Scientist: The target is a HAD family phosphatase from Streptomycetaceae.

Target sequence: MRYPVPGRVYPGPRGAVIFDCDGLLVTTESAWDAAYRELFTRYGCEVGPYDRDRLRGLDLVGVGHVLSELLPTGVPPDVLGAEALALMRGRLDEVIAPMPGAVELVTELTGTRPLGVASNAPADVVRAHLSRFFDVTGLVIVGGDMVRAPKPRPDVYLAACEALHADPEQTWALEDSAVGVAAASAAGLYVVGVPHHADEPLLCDLQVESLEDPRLRGALLPG

Starting minibinder sequence: PRRRFLQDFFTEEQLDDPDLTVEEAAESLRQVVDANGNAEQDGAGDFTDEGLRYFARHFLILLGR

Co-folded model of the target and the binder:
């Protein structure tokens, strides 16, 4: 099942699987959303849901630039980014959990295929978040700090494939965001989209509602 | 590999156009989505104009815009 480019064959049973982190394996999005809403309140700005979605999956520099566009305050982008990060860090204890099916899927795939994580967040932050719920010893983790350009450029996915010794065209990507789908597609991976909202589809090769989807699991966990 | 992927959505003139707008890019994405349909995807909704603009912004970044 393909969307929007029909007919692409998904990778074979030995193909690597590379996951996004935030919003795909763990629920860090609620902490970021709460931090942004507090920032909007501090600056007296109301920001609609589609404009808030522009903040998904960005590195800190990108967050700062989008915030400077959304909050017409004259505050420099790097200051806004730092404020958002400080607010997010103050909320980590409130809102972080594995996404439905994420721990089960990673656990069942471990030892059967090469596994990686590709994120715009710094690699040490990604590792810290995942370590709360996942055995990360077998995961290749590529953060935005390890590459020249963040998603939507393909750099994190290509670096993960290289570290896994994986052919990108025989590798799965699992993503929750438009920015991440663009990155994985540009790298040549087979992209599964797991959008947060059914009315916000992703331009991916296969879309599922969750990591528990039996078509996805049947393709990744044969036998 | 970026250019090969983007050729599924844009003409060579568009790929070479430094002034390609988000609106033009989103319209090209709309044409591909409409031609391919989305009836076979579970939970997939129709793409909204705002959603396609979000994708278009990212595709323009891939083009170096």
């Amino acid at each position: 099942m393909r969307y929007p480019v029909p007919g692409r064959v998904y990778p074979g049973p030995r193909g690597a699987v590379i996951f996004d982190c935030d919003g795909l394996l763990v629920t860090t999005e609620s902490a970021w959303d709460a931090a942004y809403r507090e920032l909007f309140t501090r600056y007296g700005c109301e920001v609609g849901p589609y404009d808030r979605d522009r903040l998904r999956g960005l590195d800190l520099v990108g967050v700062g630039h989008v915030l400077s566009e959304l909050l017409p305050t004259g505050v420099p982008p790097d200051v806004l980014g730092a404020e958002a990060l400080a607010l997010m860090r103050g909320r980590l204890d409130e809102v972080i959990a594995p996404m439905p099916g994420a721990v089960e899927l990673v656990t069942e795939l471990t030892g059967t295929r090469p596994l990686g994580v590709a994120s715009n967040a710094p690699a040490d932050v990604v590792r810290a978040h995942l370590s709360r719920f996942f055995d990360v010893t077998g995961l290749v983790i590529v953060g935005g700090d390890m590459v020249r350009a963040p998603k939507p450029r393909p750099d994190v996915y290509l670096a993960a494939c290289e570290a896994l010794h994986a052919d990108p065209e025989q590798t799965w990507a699992l993503e929750d965001s438009a920015v991440g789908v663009a990155a994985a597609s540009a790298a040549g991976l087979y992209v599964v989209g797991v959008p947060h909202h059914a009315d916000e589809p992703l331009l991916c090769d296969l879309q599922v509602e969750s990591l528990e989807d039996p078509r996805l699991r049947g393709a990744l966990l044969p036998g | 590999p970026r250019r090969r992927f983007l050729q599924d959505f844009f003409t060579e003139e568009q790929l070479d156009d430094p002034d390609l707008t988000v609106e033009e890019a989103a319209e090209s994405l709309r044409q591909v989505v409409d031609a391919n349909g989305n009836a076979e995807q579970d939970g997939a909704g129709d793409f909204t104009d705002e959603g396609l603009r979000y994708f278009a912004r990212h595709f323009l970044i891939l083009l170096g815009r």

Colleague: All structures and binding outcomes here are predictions from a modelled interface, not measurements.

Scientist: What does N38V/H58F do to the starting binder, our reference?

Colleague: Binder Asn38 in helix 4 has no steady partner, while His58 in helix 5 rests against target Pro152, Ala178 and Val179. The variant ranks worse, so the reference stays. No reliable pose emerges. That site may prefer histidine's smaller, polar ring, but either mutation could be responsible.

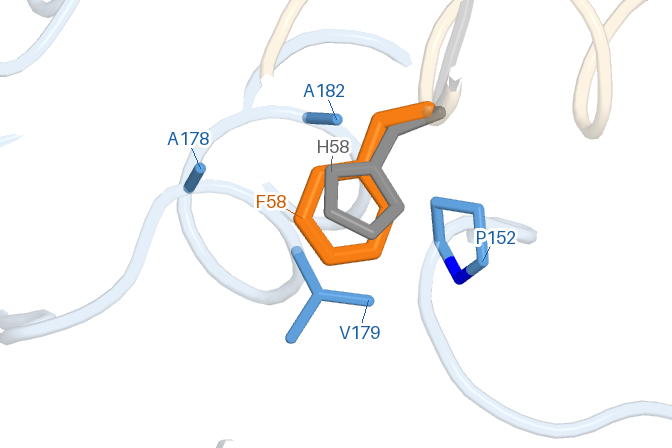
H58F is overlaid on the reference pose near target Pro152, Ala178 and Val179, with the old side chain gray, the new one orange and target residues blue. Throughout, dashed lines are the polar contacts of just the one model drawn; the discussion ignores those that don't recur across predictions.

Scientist: How about N38Y/D42N/F55Y?

Colleague: In binder helix 4, Asn38 is unengaged and Asp42 forms a salt bridge with target Arg215. Phe55 in helix 5 lies against target Ala178, Val181, Leu202 and Leu203. Predicted affinity increases, and this becomes the reference.

The pose shifts. The binder's Tyr38 and Tyr55 hydrogen-bond to the target backbone at Cys204 and Leu203, respectively. Its Asn42 meets target Gln207 and its Phe9 reaches target Leu203, though hydrogen bonds to target Ala198 and Arg153 disappear. Tyrosine may suit this loop by covering nonpolar side chains while bonding to exposed backbone, but no mutation is isolated.

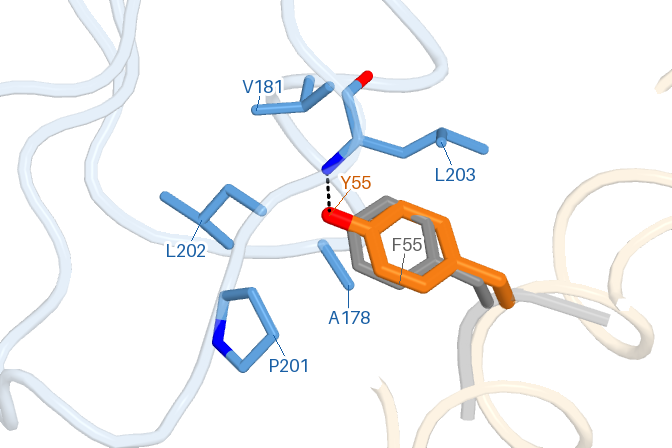
F55Y is shown with target Ala178, Val181, Leu202 and Leu203.

Scientist: What happens with F5L/Y38S?

Colleague: Binder Phe5 in helix 1 touches target Ser185 and Ala186, and binder Tyr38 engages target Leu203 and Cys204. Predicted binding is far weaker, and we keep the reference. The binder cannot be placed with confidence, perhaps because the smaller side chains cannot fill the space of two rings.

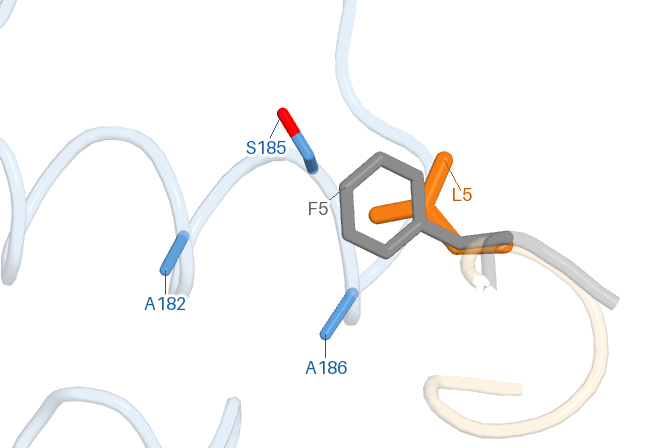
F5L is overlaid on the reference pose beside target Ser185 and Ala186.

Scientist: And F9T/Y55I?

Colleague: The binder's Phe9, in helix 1, and Tyr55 both touch target Leu203, with the tyrosine also covering target Ala178 and Leu202. This variant is much less likely to bind, by the model, and is dropped. Its pose is uncertain, but short, branched side chains probably lack the reach, and isoleucine has no hydroxyl to offer the target backbone.

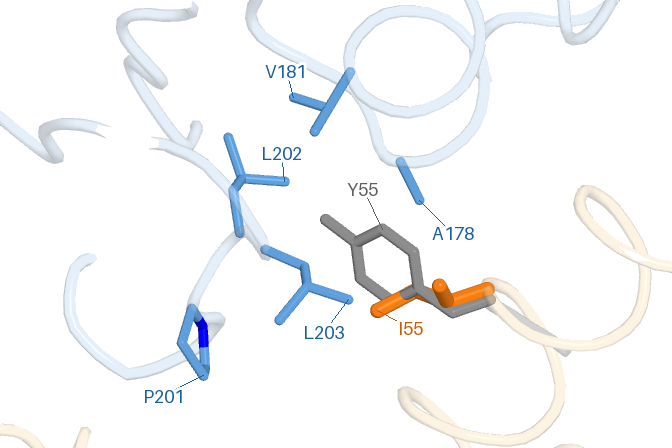
Y55I is overlaid on the reference pose near target Ala178, Leu202 and Leu203.

Scientist: Where does P1M/R2T/A44S land?

Colleague: All three sit in binder loops. Pro1 grazes target Ala186, Arg2 touches that alanine and lies near the like-charged target Arg153, and Ala44 meets target Pro201. Predicted affinity is about unchanged, so the reference stands.

Binder Met1 reaches target Ala187, Thr2 and Ser44 keep their predecessors' packing partners, and binder Asn42 gains a hydrogen bond to the backbone of target Leu202. The contacts don't explain why this bond and the removed charge bring no benefit.

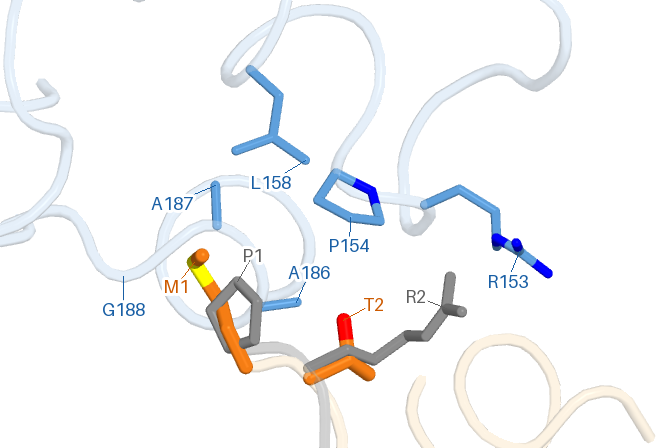
P1M/R2T is shown with target Arg153, Ala186 and Ala187.

Scientist: What about N42Y/L62V?

Colleague: Binder Asn42 lies against target Gln207, and Leu62 in helix 5 against target Arg153 and Ala186. The pair ranks far worse and is set aside. Without a dependable pose, I can only suggest that tyrosine crowds its site or valine falls short of leucine's partners.

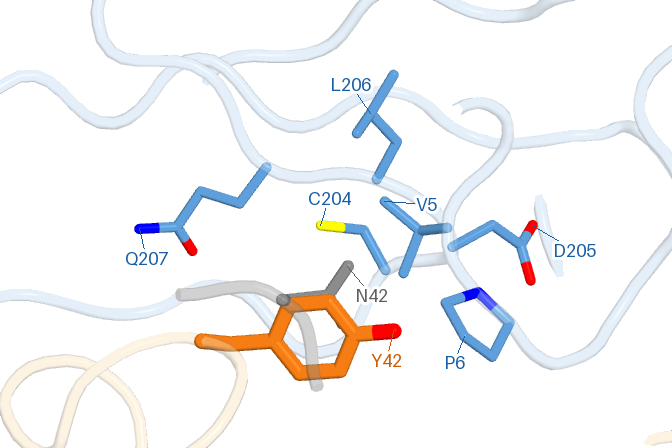
N42Y is overlaid on the reference pose near target Asp205 and Gln207.

Scientist: How does F5R/I61T fare?

Colleague: Binder Phe5 covers target Ser185 and Ala186, while Ile61 in helix 5 contacts target Pro152 and Arg153. Predicted affinity decreases sharply, so neither mutation is kept. The placement is unresolved, but both mutations replace hydrophobic side chains with polar ones, which plausibly undermines packing.

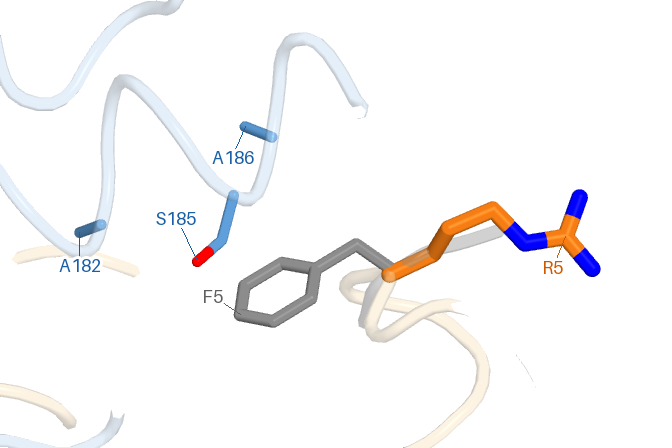
F5R is overlaid on the reference pose beside target Ala182, Ser185 and Ala186.

Scientist: What does N42Y/A44T give?

Colleague: The binder's Asn42 and Ala44 touch target Gln207 and Pro201, respectively. These mutations are predicted to diminish binding greatly, and the reference holds. Again no trustworthy pose appears. Both trials containing N42Y fare badly, which casts suspicion on its bulk, although it never appears alone.

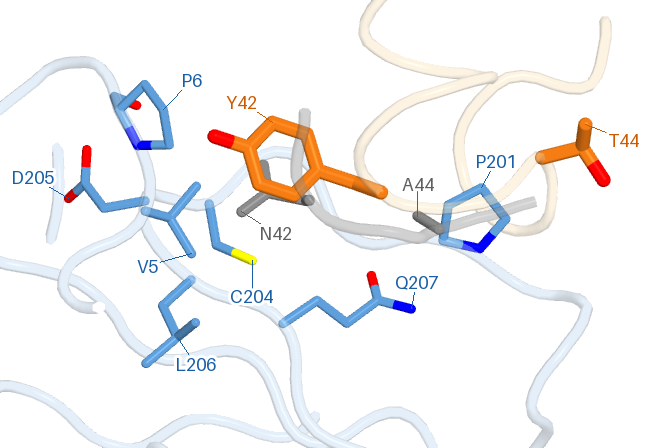
N42Y/A44T is overlaid on the reference pose near target Pro201 and Gln207.

Scientist: And G45T/Y55M?

Colleague: Gly45, in a binder loop, brushes target Ala198 and Pro201. Binder Tyr55 sits against target Ala178, Leu202 and Leu203, bonding to the last one's backbone. The variant ranks far worse and is discarded. Its pose is unclear. Methionine cannot reproduce the hydroxyl's bond, and threonine may resist a loop shape that glycine allows.

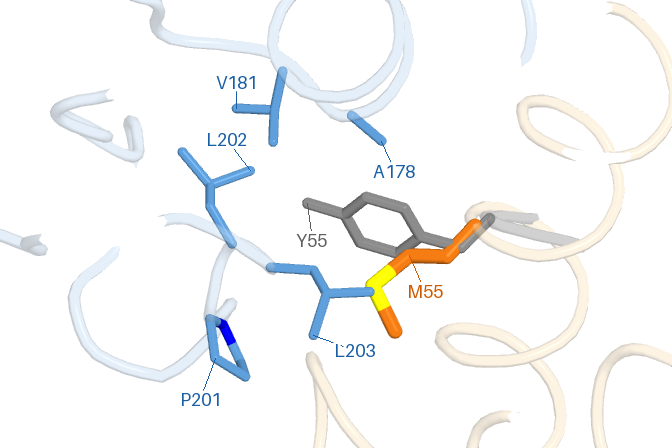
Y55M is overlaid on the reference pose among target Ala178, Leu202 and Leu203.

Scientist: What comes of Q41A/G51Q?

Colleague: Binder Gln41 in helix 4 only skims target Val5 and Pro6, and Gly51 in helix 5 has no lasting contact. Predicted binding is far stronger, making this the reference.

Binder Ala41 settles against target Val5, the binder's Gln51 and Asn42 both reach target Pro201, and its Ala44 adds target Asp199. Closer packing may explain the gain, and both new residues favor helices more than those they replace. Their contributions can't be separated.

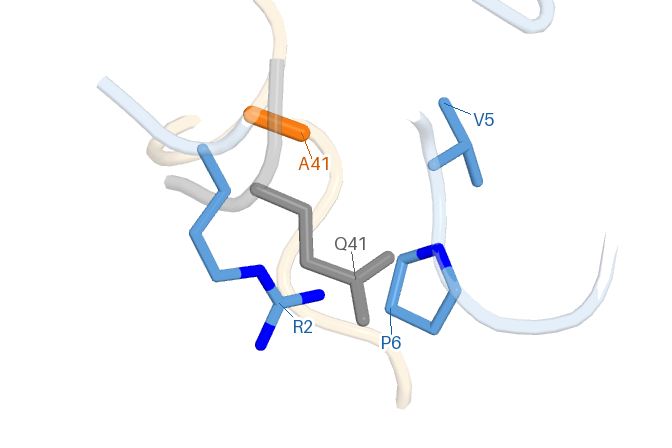
Q41A is shown with target Val5 and Pro6.

Scientist: How does Y38F/F47M compare?

Colleague: Binder Tyr38 now touches target Val5 and Leu203, while Phe47, in a binder loop, spans target Pro201, Leu202 and Leu203. The variant is less likely to bind, by the model, and isn't carried forward.

Both new side chains still touch target Pro201 and Leu203, but target Leu202 now meets binder Phe38 and misses Met47. The binder's Asn42 and Gln51 lose target Pro201, and its Ala44 loses target Asp199. Hydrophobic character alone seems insufficient to preserve the surrounding fit.

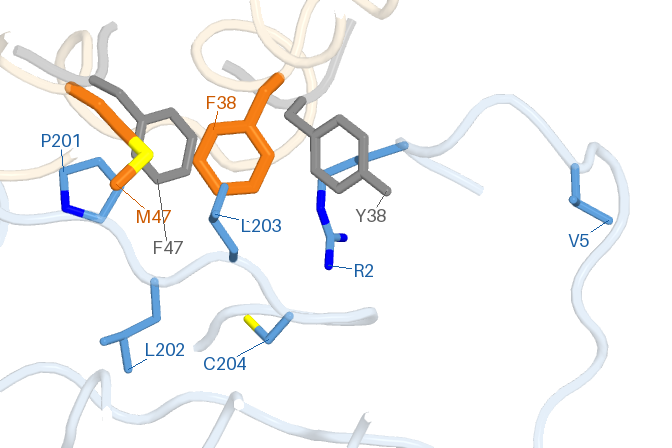
Y38F/F47M is shown with target Val5, Pro201, Leu202 and Leu203.

Scientist: What about F5Y/Y54F?

Colleague: Binder Phe5 rests on target Ser185 and Ala186. Tyr54 in helix 5 touches target Ala178 and Arg54, hydrogen-bonding to that arginine's backbone. Predicted affinity decreases, leaving the reference in place.

The pose shifts, binder Tyr5 has no steady partner, and binder Phe54 touches target Ala178 and Val179 without the hydrogen bond. New bonds form to the backbone of target Gln207 and Asp199, but some packing on target Asp199, Pro201 and Leu202 is lost. A hydroxyl may be unwelcome at binder position 5, useful at 54, or both.

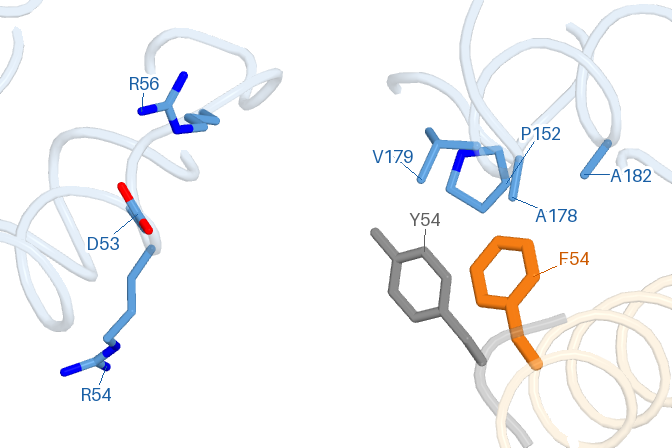
Y54F is shown with target Arg54, Ala178 and Val179.

Scientist: What does R4V/E40F/A41R do?

Colleague: Binder Arg4 in helix 1 lightly touches target Glu169. In helix 4, Glu40 has no stable contact and Ala41 sits against target Val5. Predicted binding is much weaker, so all three mutations are dropped.

The new Val4 and Phe40 find no steady partners, and Arg41 merely grazes target Gln207. The binder's Phe9, Asn42 and Ala44 lose target Leu203, Pro201 and Asp199, respectively. Arginine may be too large for alanine's site, though the other mutations could contribute.

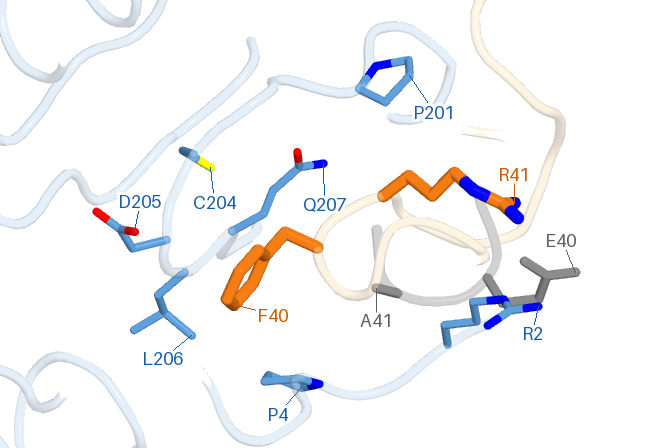
E40F/A41R is shown near target Asp205 and Gln207, with the old binder overlaid on the new pose.

Scientist: And N42D/G43I/I61L?

Colleague: Binder Asn42 contacts target Pro201 and Gln207, the neighboring loop residue Gly43 is unengaged, and binder Ile61 meets target Pro152 and Arg153. This trial ranks far worse, and the reference remains.

Binder Asp42 has no steady contact, and binder Ala44 loses target Pro201. The binder's Ile43 and Tyr38 reach target Arg2 and Pro4, respectively, while its Leu61 keeps target Pro152 and makes a backbone hydrogen bond to target Arg153. Aspartate may be unwelcome beside this acidic target loop, or losing glycine may strain the binder.

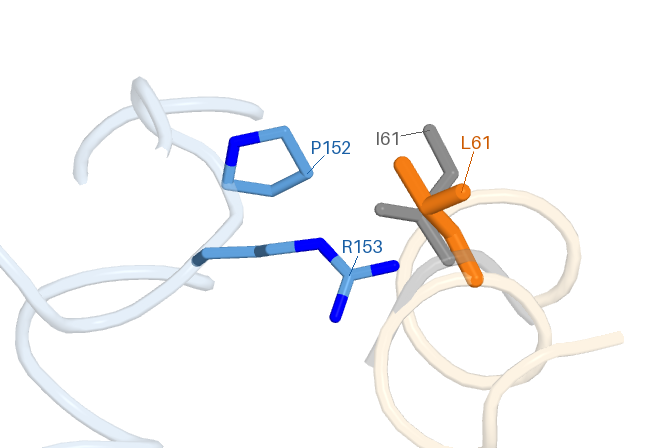
I61L is shown with target Pro152 and Arg153.

Scientist: How does R2T/D8R fare?

Colleague: Binder Arg2 now touches target Pro154, still near the positive target Arg153. Asp8 in binder helix 1 has no consistent partner. The pair is predicted to boost binding and becomes the reference.

Binder Thr2 nestles against target Ala186, hydrogen-bonding to its backbone through both backbone and side chain. Binder Arg8 forms a salt bridge with target Asp205, despite lying near the target's own Arg8. Since the earlier trial with R2T is neutral, the salt bridge may matter, or threonine may help only when it makes these bonds.

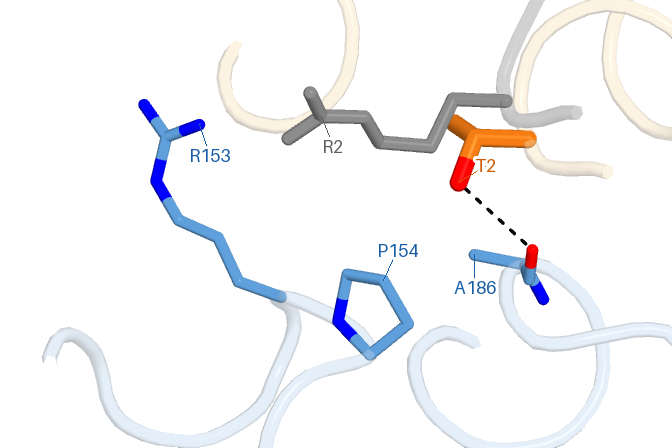
R2T is shown with target Arg153, Pro154 and Ala186.

Scientist: Which design ranks best overall?

Colleague: The one carrying R2T/D8R/N38Y/Q41A/D42N/G51Q/F55Y. It ranks far better than the start, with a confidently predicted interface.

Its sequence is: PTRRFLQRFFTEEQLDDPDLTVEEAAESLRQVVDANGYAEANGAGDFTDEQLRYYARHFLILLGR

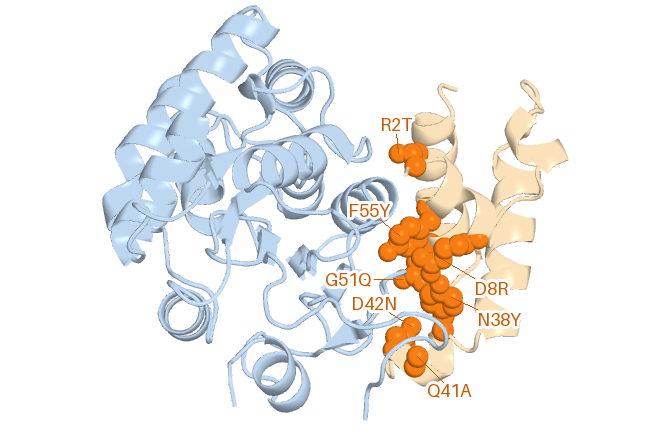
The whole final complex shows the target in pale blue and the binder in pale orange, with side chains that differ from the start as orange spheres.

Scientist: So what does this target want from a binder?

Colleague: The predictions favor aromatic side chains around target Pro201 to Leu203, supplied by binder Phe9, Tyr38, Phe47 and Tyr55, with the last also bonding to the backbone. The binder's Phe5, Tyr54, His58, Ile61 and Leu62 cover a second patch, formed by the target's alanine-rich helix and its Pro152 and Arg153. Around these, the favored binder has a small Ala41, neutral amides at 42 and 51, a hydrogen-bonding Thr2, and a positive residue facing target Asp205.

Because the mutations come in groups, advice on single positions is inference. Still, the predictions argue against removing the interface's aromatic rings or tyrosine hydroxyls, making binder position 5 polar, adding bulk at 41 or 42, or placing a negative charge at 42.